Engineer: The target is a land-plant inorganic diphosphatase.

Target sequence: MVPPIETTNKTSDAHRAPHTPLNERILSSMTRRSAAAHPWHDLEIGPGAPNVFNCVIEIGKGGKVKYELDKKTGLIKVDRVLYSSVVYPHNYGFIPRTLCEDNDPMDVLVIMQEPVLPGCFLRAKAIGLMPMIDQGEKDDKIIAVCADDPEYRHYNDIKELPPHRLAEIRRFFEEYKKNENKEVAVNDFLPASAANEAIQYSMNLYADYIVESLRR

Starting minibinder: SIEEALRALNQALINEYLRTFRALRDARDDDDGDDDEIDRLRARLRILRGQMFAVKDAIDAVRRQ

In silico complex, binder last:
Amino acid sequence: MVPPIETTNKTSDAHRAPHTPLNERILSSMTRRSAAAHPWHDLEIGPGAPNVFNCVIEIGKGGKVKYELDKKTGLIKVDRVLYSSVVYPHNYGFIPRTLCEDNDPMDVLVIMQEPVLPGCFLRAKAIGLMPMIDQGEKDDKIIAVCADDPEYRHYNDIKELPPHRLAEIRRFFEEYKKNENKEVAVNDFLPASAANEAIQYSMNLYADYIVESLRR
Amino acid sequence: SIEEALRALNQALINEYLRTFRALRDARDDDDGDDDEIDRLRARLRILRGQMFAVKDAIDAVRRQ
Repeated sequence: MVPPIETTNKTSDAHRAPHTPLNERILSSMTRRSAAAHPWHDLEIGPGAPNVFNCVIEIGKGGKVKYELDKKTGLIKVDRVLYSSVVYPHNYGFIPRTLCEDNDPMDVLVIMQEPVLPGCFLRAKAIGLMPMIDQGEKDDKIIAVCADDPEYRHYNDIKELPPHRLAEIRRFFEEYKKNENKEVAVNDFLPASAANEAIQYSMNLYADYIVESLRR
Repeated sequence: SIEEALRALNQALINEYLRTFRALRDARDDDDGDDDEIDRLRARLRILRGQMFAVKDAIDAVRRQ
């Protein structure tokens, strides 16, 4: 969930009803004197969005440690080591300046030749969307290729991938939480146009939250 | 569409707001900070905030049609 932003030169009126603080990430950034950049907010998505975009890698290809963005600090933290016998099949992370209905940034799986260290960012090109329900919540994933990887940058749509690649991705997400007794449902993959629309929608949600948070 | 154009404008305003916000933070962290620059950045953030509110209201109005 996106932490609420505290807006507030104008809200010194402590006698008012309690409010959820506004976007905590922006406010945390404002109060720190020597803070590292917050990759969710400080990295621009890039001028080619939604088709080509910057993303921050949390988990390298082949990784079993589930790193994730700490929304308060902007650091990449260890969440847990996966119980499952499978590893992340591709580099995995999030798209900056996006927001989904679950209050997290949009997730992306980036197909490329090599693993990427957690915390690095790269240019990705959306080629598809994997609709997913995780514990009853929509948790769709963008499927992308690294735009700067000569082996993959020519792909434009998920239908161009061999079916076994898609099956591996689906199997990983269906299985990775089973030893944690958590339910995940993965639907049919959708084409690049659906991914572009989902990214654009997430950009719009992010913009709306920023404006609304500043208004309070 | 009109909504798409307004959304693109809003994205540009958000990018400029966050860029200016970071510049203000950096200026305030500088021990040799320029108080005039800090004041200019604050004034710019106020203007951008008003513009972002106006564009969001326009988006909402278009969507109600």

All structures and binding effects here are computed predictions, not measurements.

Evaluate the effect of the binder swap R28I on affinity for the target.

Analyst: There is no discernible effect on predicted affinity. R28, on the binder's first helix, only grazes target R33, and isoleucine finds no lasting partner, so the position seems to contribute little. The starting design remains the incumbent.

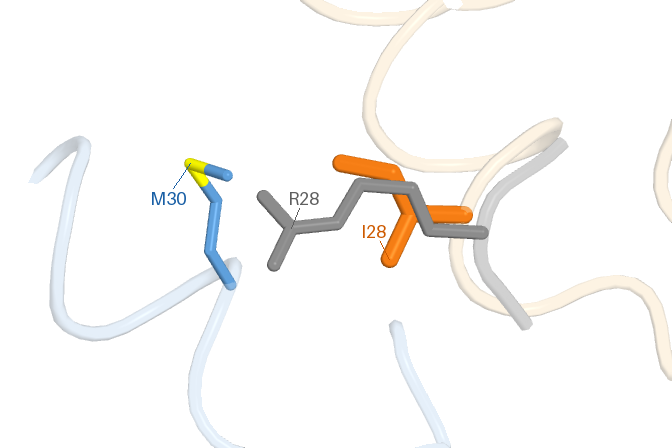
R28I near target M30, with the old side chain in gray, the new one in orange and target residues in blue. Dashes in these pictures mark polar contacts in a single prediction; the description keeps to bonds found in a majority of the models.

Engineer: Before I put R7T+L18A on the order sheet, does it hurt binding?

Analyst: Yes, predicted binding suffers badly, so neither swap is kept. On the first helix, R7 lies against target N204 and forms a salt bridge with target D208, while L18 rests on target R97. The variant cannot be placed reliably, leaving its contacts unknown. Losing both a charge pair and nonpolar bulk could explain the drop, but I can't divide the blame.

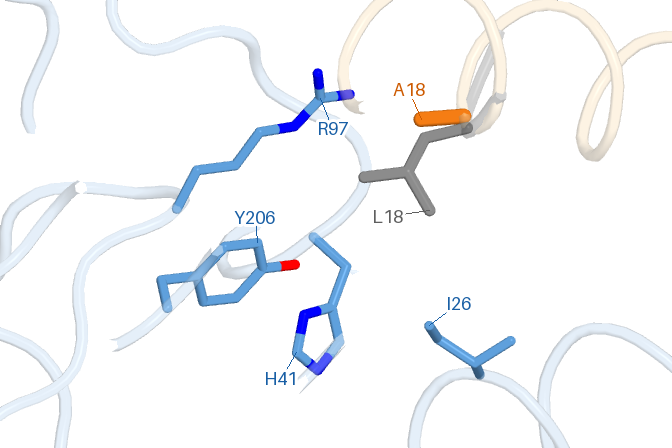
L18A laid onto the earlier design's pose, with target I26, H41, R97 and Y206.

Engineer: Does F21D+R22V make this a weaker binder?

Analyst: No, predicted binding is about unchanged, and the incumbent stays. Further along the first helix, F21 touches target S29 and M30, and R22 meets target D42. In the variant the binder repositions, aspartate has no persistent contact, and valine only brushes D42. Neither original contact appears essential.

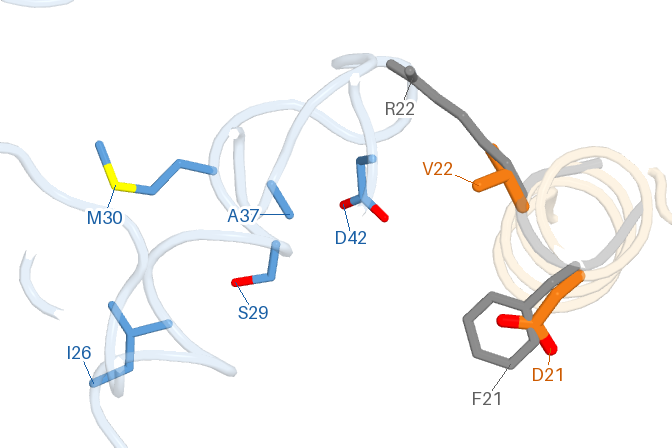
F21D+R22V with target I26, S29, M30, A37 and D42.

Engineer: Evaluate the effect of R7L+L18M.

Analyst: Predicted affinity decreases, so the pair is dropped. Leucine at 7 still meets target N204 but cannot pair with the charge of D208. Methionine at 18 keeps target R97 and adds I210. The binder also moves, and its K56 loses target D208. Weaker engagement of that aspartate is a plausible cause, though neither swap is isolated.

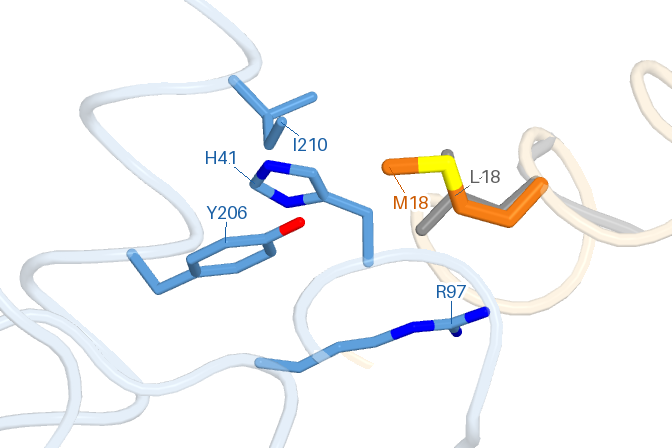
L18M with target H41, R97, Y206 and I210, the old binder laid onto the new pose.

Engineer: Would ordering D29E+F53M cost us any binding?

Analyst: Yes, binding is predicted to suffer, and we keep the incumbent. F53, on the second helix, covers target V211, L214 and R215 and makes a backbone hydrogen bond to R215. Methionine loses V211 and that bond as the binder resettles. At binder position 29, contact with target R33 gives way to glancing touches on I5, R32 and S34. A broad ring may fill the patch at 53 better than a flexible chain, but either swap could contribute.

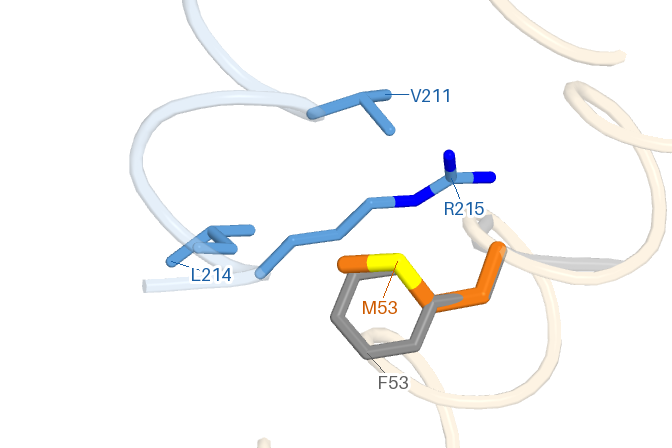
F53M with target V211, L214 and R215, the old binder laid onto the new pose.

Engineer: Does Q11W+M52R weaken binding?

Analyst: Yes, the prediction is far weaker, and both are discarded. Binder Q11, on the first helix, lies against target M203 and hydrogen-bonds to its backbone. Binder M52, on the second, touches target V211. No trustworthy bound arrangement emerges for the variant. Tryptophan might crowd the interface, or arginine might bring charge to a nonpolar spot, but both are conjecture.

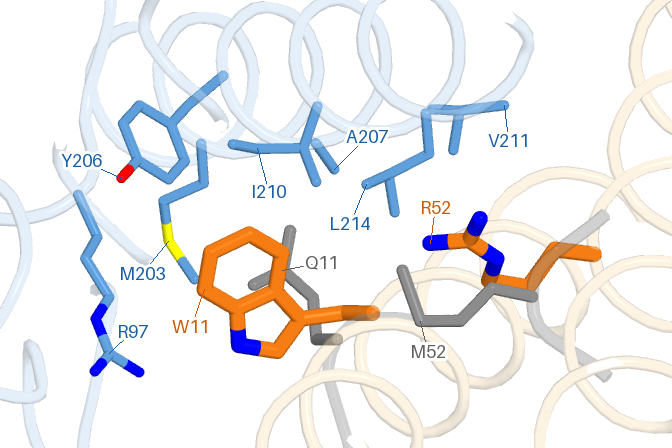
Q11W+M52R with target residues including M203, A207, I210, V211 and L214.

Engineer: Evaluate L18I for its effect on affinity.

Analyst: Predicted affinity stays about level, so leucine remains. Isoleucine rests on target R97 just as leucine does. An arginine has a hydrocarbon stem beneath its charged tip, and either isomer seems an adequate neighbor for it.

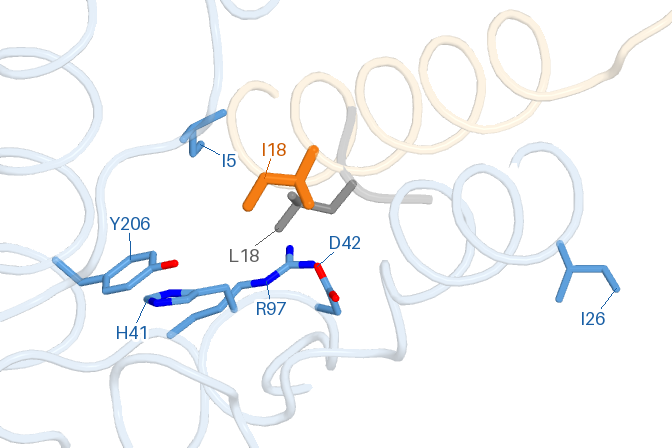
L18I with target I5, I26, H41, D42, R97 and Y206.

Engineer: Before Q11L+F21L goes on the order sheet, does it hurt binding?

Analyst: No, it is predicted to help, and this variant becomes the incumbent. Leucine at 11 gives up the hydrogen bond but stays against target M203. Leucine at 21 loses target S29 and M30 with no replacement. A moderately sized nonpolar side chain may suit the methionine better than an amide does, although the credit belongs to the pair.

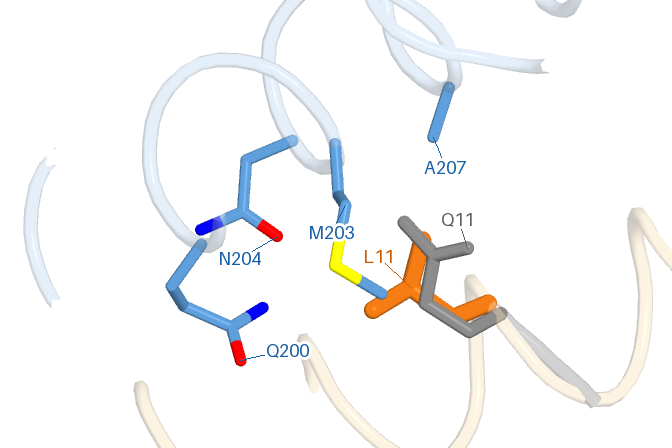
Q11L with target Q200, M203, N204 and A207.

Engineer: Does adding N10L make it a weaker binder?

Analyst: No, a stronger one by prediction, and it is carried forward into the incumbent. N10, on the first helix, only skims target A207, D208 and V211. Leucine settles against A207 and V211, while the binder adjusts and its M52 leaves V211. The gain probably comes from covering two nonpolar residues on the target's helix with a matching side chain.

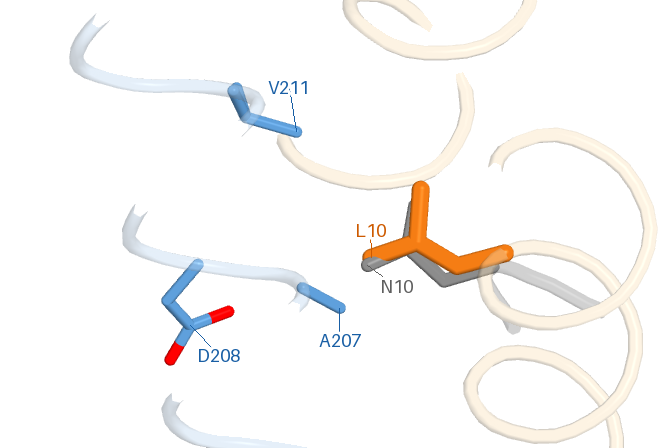
N10L with target A207, D208 and V211.

Engineer: Evaluate the effect of Y17Q on affinity.

Analyst: Affinity is predicted to decrease, so tyrosine stays. Both side chains reach from the first helix to target L214. Elsewhere, binder M52 gains L214 and binder R22 loses target A37. Those contacts alone don't explain the drop, but an aromatic ring may shield a leucine better than a slim, polar glutamine can.

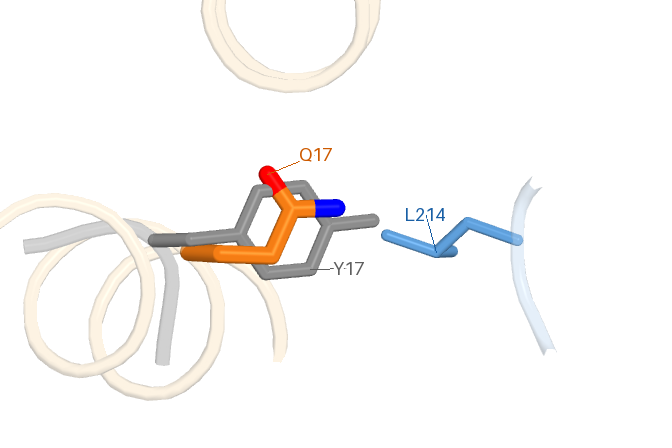
Y17Q with target L214.

Engineer: If I order I14V+R49E, does binding suffer?

Analyst: No, modelled binding improves, and both swaps join the incumbent. On the first helix, valine keeps isoleucine's contacts with target A207 and I210, and binder L18 now reaches target Y206. On the second, R49's hydrogen bond to the backbone of target L214 is replaced by glutamate resting against that residue. The smaller valine may allow a closer fit, or an acid may be more welcome near target R215. The two effects can't be separated.

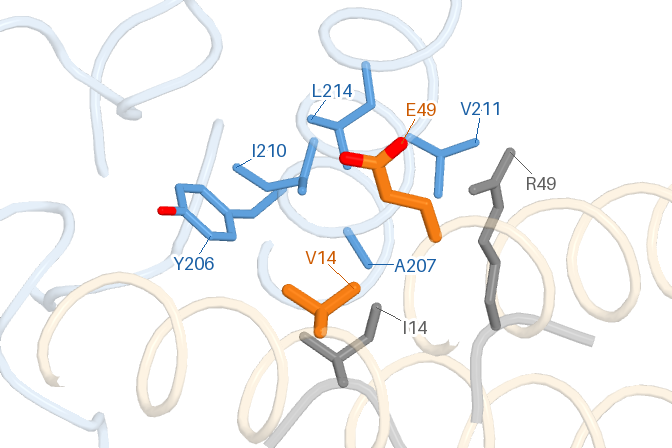
I14V+R49E with target Y206, A207, I210, V211 and L214.

Engineer: Is the binder weaker with L21I+D29E?

Analyst: No, computed binding is about the same, and neither is adopted. Binder position 21 has no regular partner with either side chain. D29 grazes target R33 and S34, whereas the longer glutamate meets R32, to no apparent benefit. This tolerance points to F53M as the likelier liability in D29E+F53M, though the background differs.

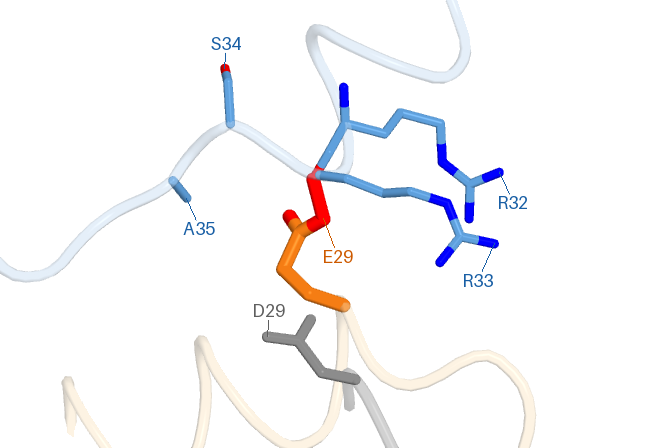
D29E with target R32, R33, S34 and A35.

Engineer: Evaluate what R63E does to affinity.

Analyst: No discernible change is predicted, so the incumbent holds. Position 63 lies near the end of the binder's second helix, and neither side chain engages the target, which presumably explains why reversing the charge matters so little.

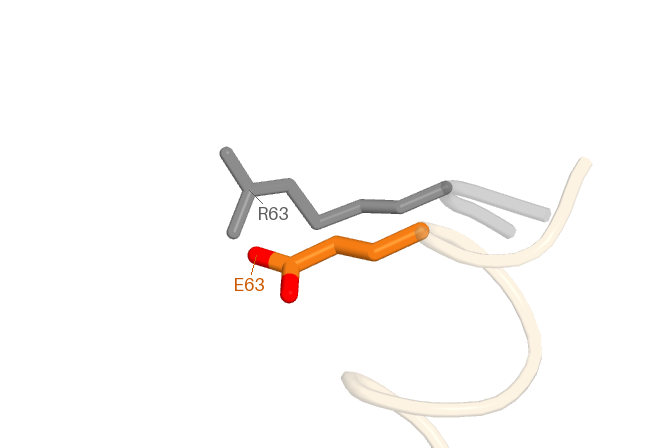
R63E, with no target residue close enough to be drawn.

Engineer: Before I list L21N+K56R for ordering, does it hurt binding?

Analyst: No, it is essentially neutral in the prediction, and the incumbent stands. Binder position 21 again has no partner. On the second helix, K56 lies against target D208 and V211, and arginine keeps V211 while forming a salt bridge with D208. Both long, basic side chains seem to fit, and the added bridge brings no evident advantage.

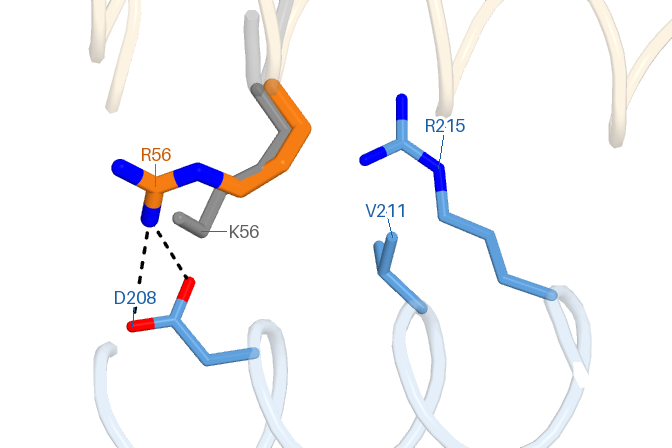
K56R with target D208, V211 and R215.

Engineer: Does R7S weaken the binder?

Analyst: Yes, it is predicted to be weaker, so arginine stays. Serine loses the salt bridge to target D208 and hardly reaches N204, and the binder changes position. This swap isolates position 7, and it suggests that arginine's reach and positive charge help hold the helix in place. That also fits the losses in the pairs containing R7T and R7L.

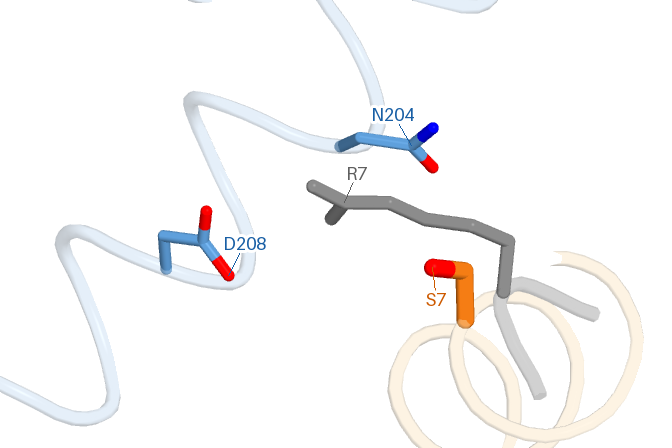
R7S with target N204 and D208.

Engineer: Evaluate the effect of N15D.

Analyst: Expected affinity is about unchanged, and asparagine is retained. Its hydrogen bond from the first helix to target R97 becomes a salt bridge, while binder R22 loses target A37. Stripping water from a charged group has a cost, which may offset the extra attraction.

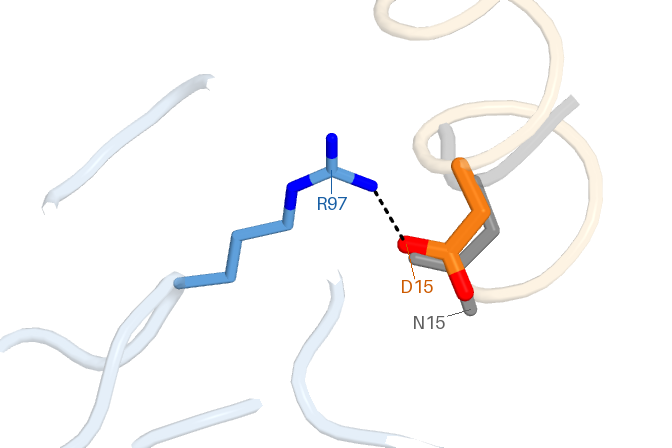
N15D with target R97.

Engineer: Would putting R22I on the order sheet hurt binding?

Analyst: No, it is predicted to be roughly neutral, and the incumbent stays. In the incumbent, R22 touches target A37 and forms a salt bridge with D42. Isoleucine merely leans on D42, while binder R19 and D29 come to rest against target E44 and R32, respectively. The bridge appears dispensable, perhaps because these other contacts compensate.

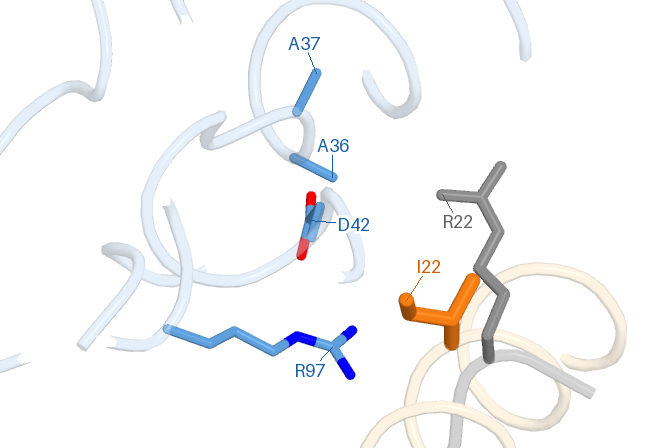
R22I with target A36, A37, D42 and R97.

Engineer: Does R7D+R22A make it a weaker binder?

Analyst: Yes, modelled binding is weaker, and the pair is rejected. Aspartate at 7 keeps target N204 but loses the bridge to D208 and puts a like charge nearby. Alanine at 22 loses target A37 and D42, and the binder's placement changes. Since R7S is costly alone and R22I is tolerated, I suspect position 7, though alanine may add to the loss.

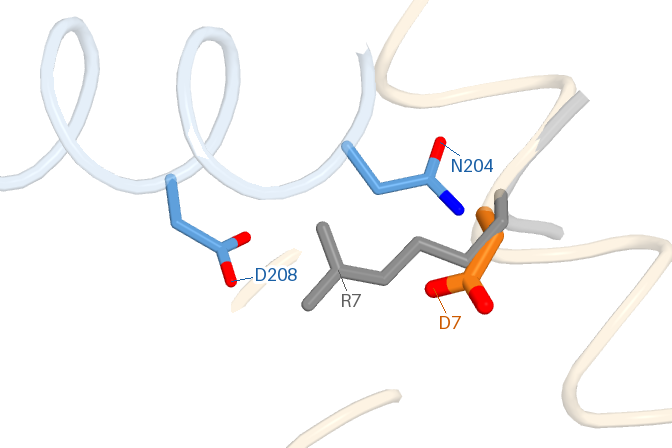
R7D with target N204 and D208.

Engineer: Which design is best overall?

Analyst: The incumbent, carrying N10L+Q11L+I14V+F21L+R49E. It is predicted to bind far better than the starting design, with a confidently modelled interface.

Final sequence: SIEEALRALLLALVNEYLRTLRALRDARDDDDGDDDEIDRLRARLRILEGQMFAVKDAIDAVRRQ

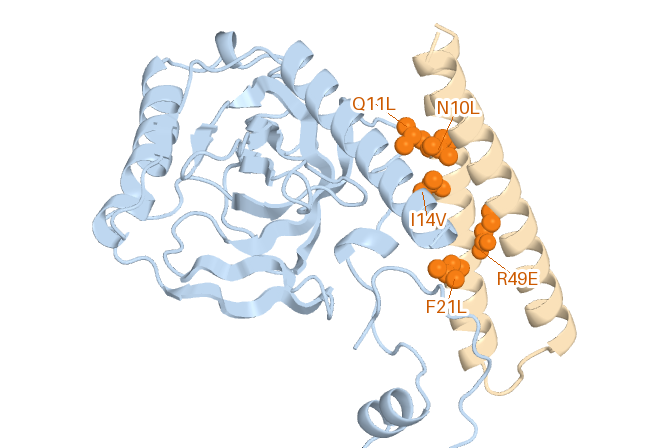
The whole final complex, with the target in pale blue, the binder in pale orange and side chains that differ from the start as orange spheres.

Engineer: What does this target want from a binder?

Analyst: The predictions favor nonpolar cover along the target helix bearing M203, Y206, A207, I210, V211 and L214. Binder L10 has the clearest support, covering A207 and V211. Binder L11 meets M203, V14 meets A207 and I210, and E49 lies against L214, though each of those three arrives as part of a pair. Aromatics appear best at 17, against L214, and probably at 53, across V211, L214 and R215. Position 18 takes leucine or isoleucine beside target R97.

Among the polar contacts, the predictions most clearly favor arginine at binder position 7, paired with target D208. Position 56 accepts lysine or arginine by the same aspartate, and position 15 accepts asparagine or aspartate facing target R97. Binder R19, R25 and D57 form salt bridges with target E44, D42 and R215, respectively, but no swap tests their worth. Binder positions 21, 22, 28, 29 and 63 look permissive.

The predictions argue against replacing R7 with a short, uncharged or acidic residue, against glutamine at 17 and, less certainly, against methionine at 53. The combinations R7T+L18A and Q11W+M52R fare worst. Extra salt bridges at 15 or 56 bring no clear predicted gain, so the better prospect is a snug nonpolar fit to the target helix with R7 kept in place.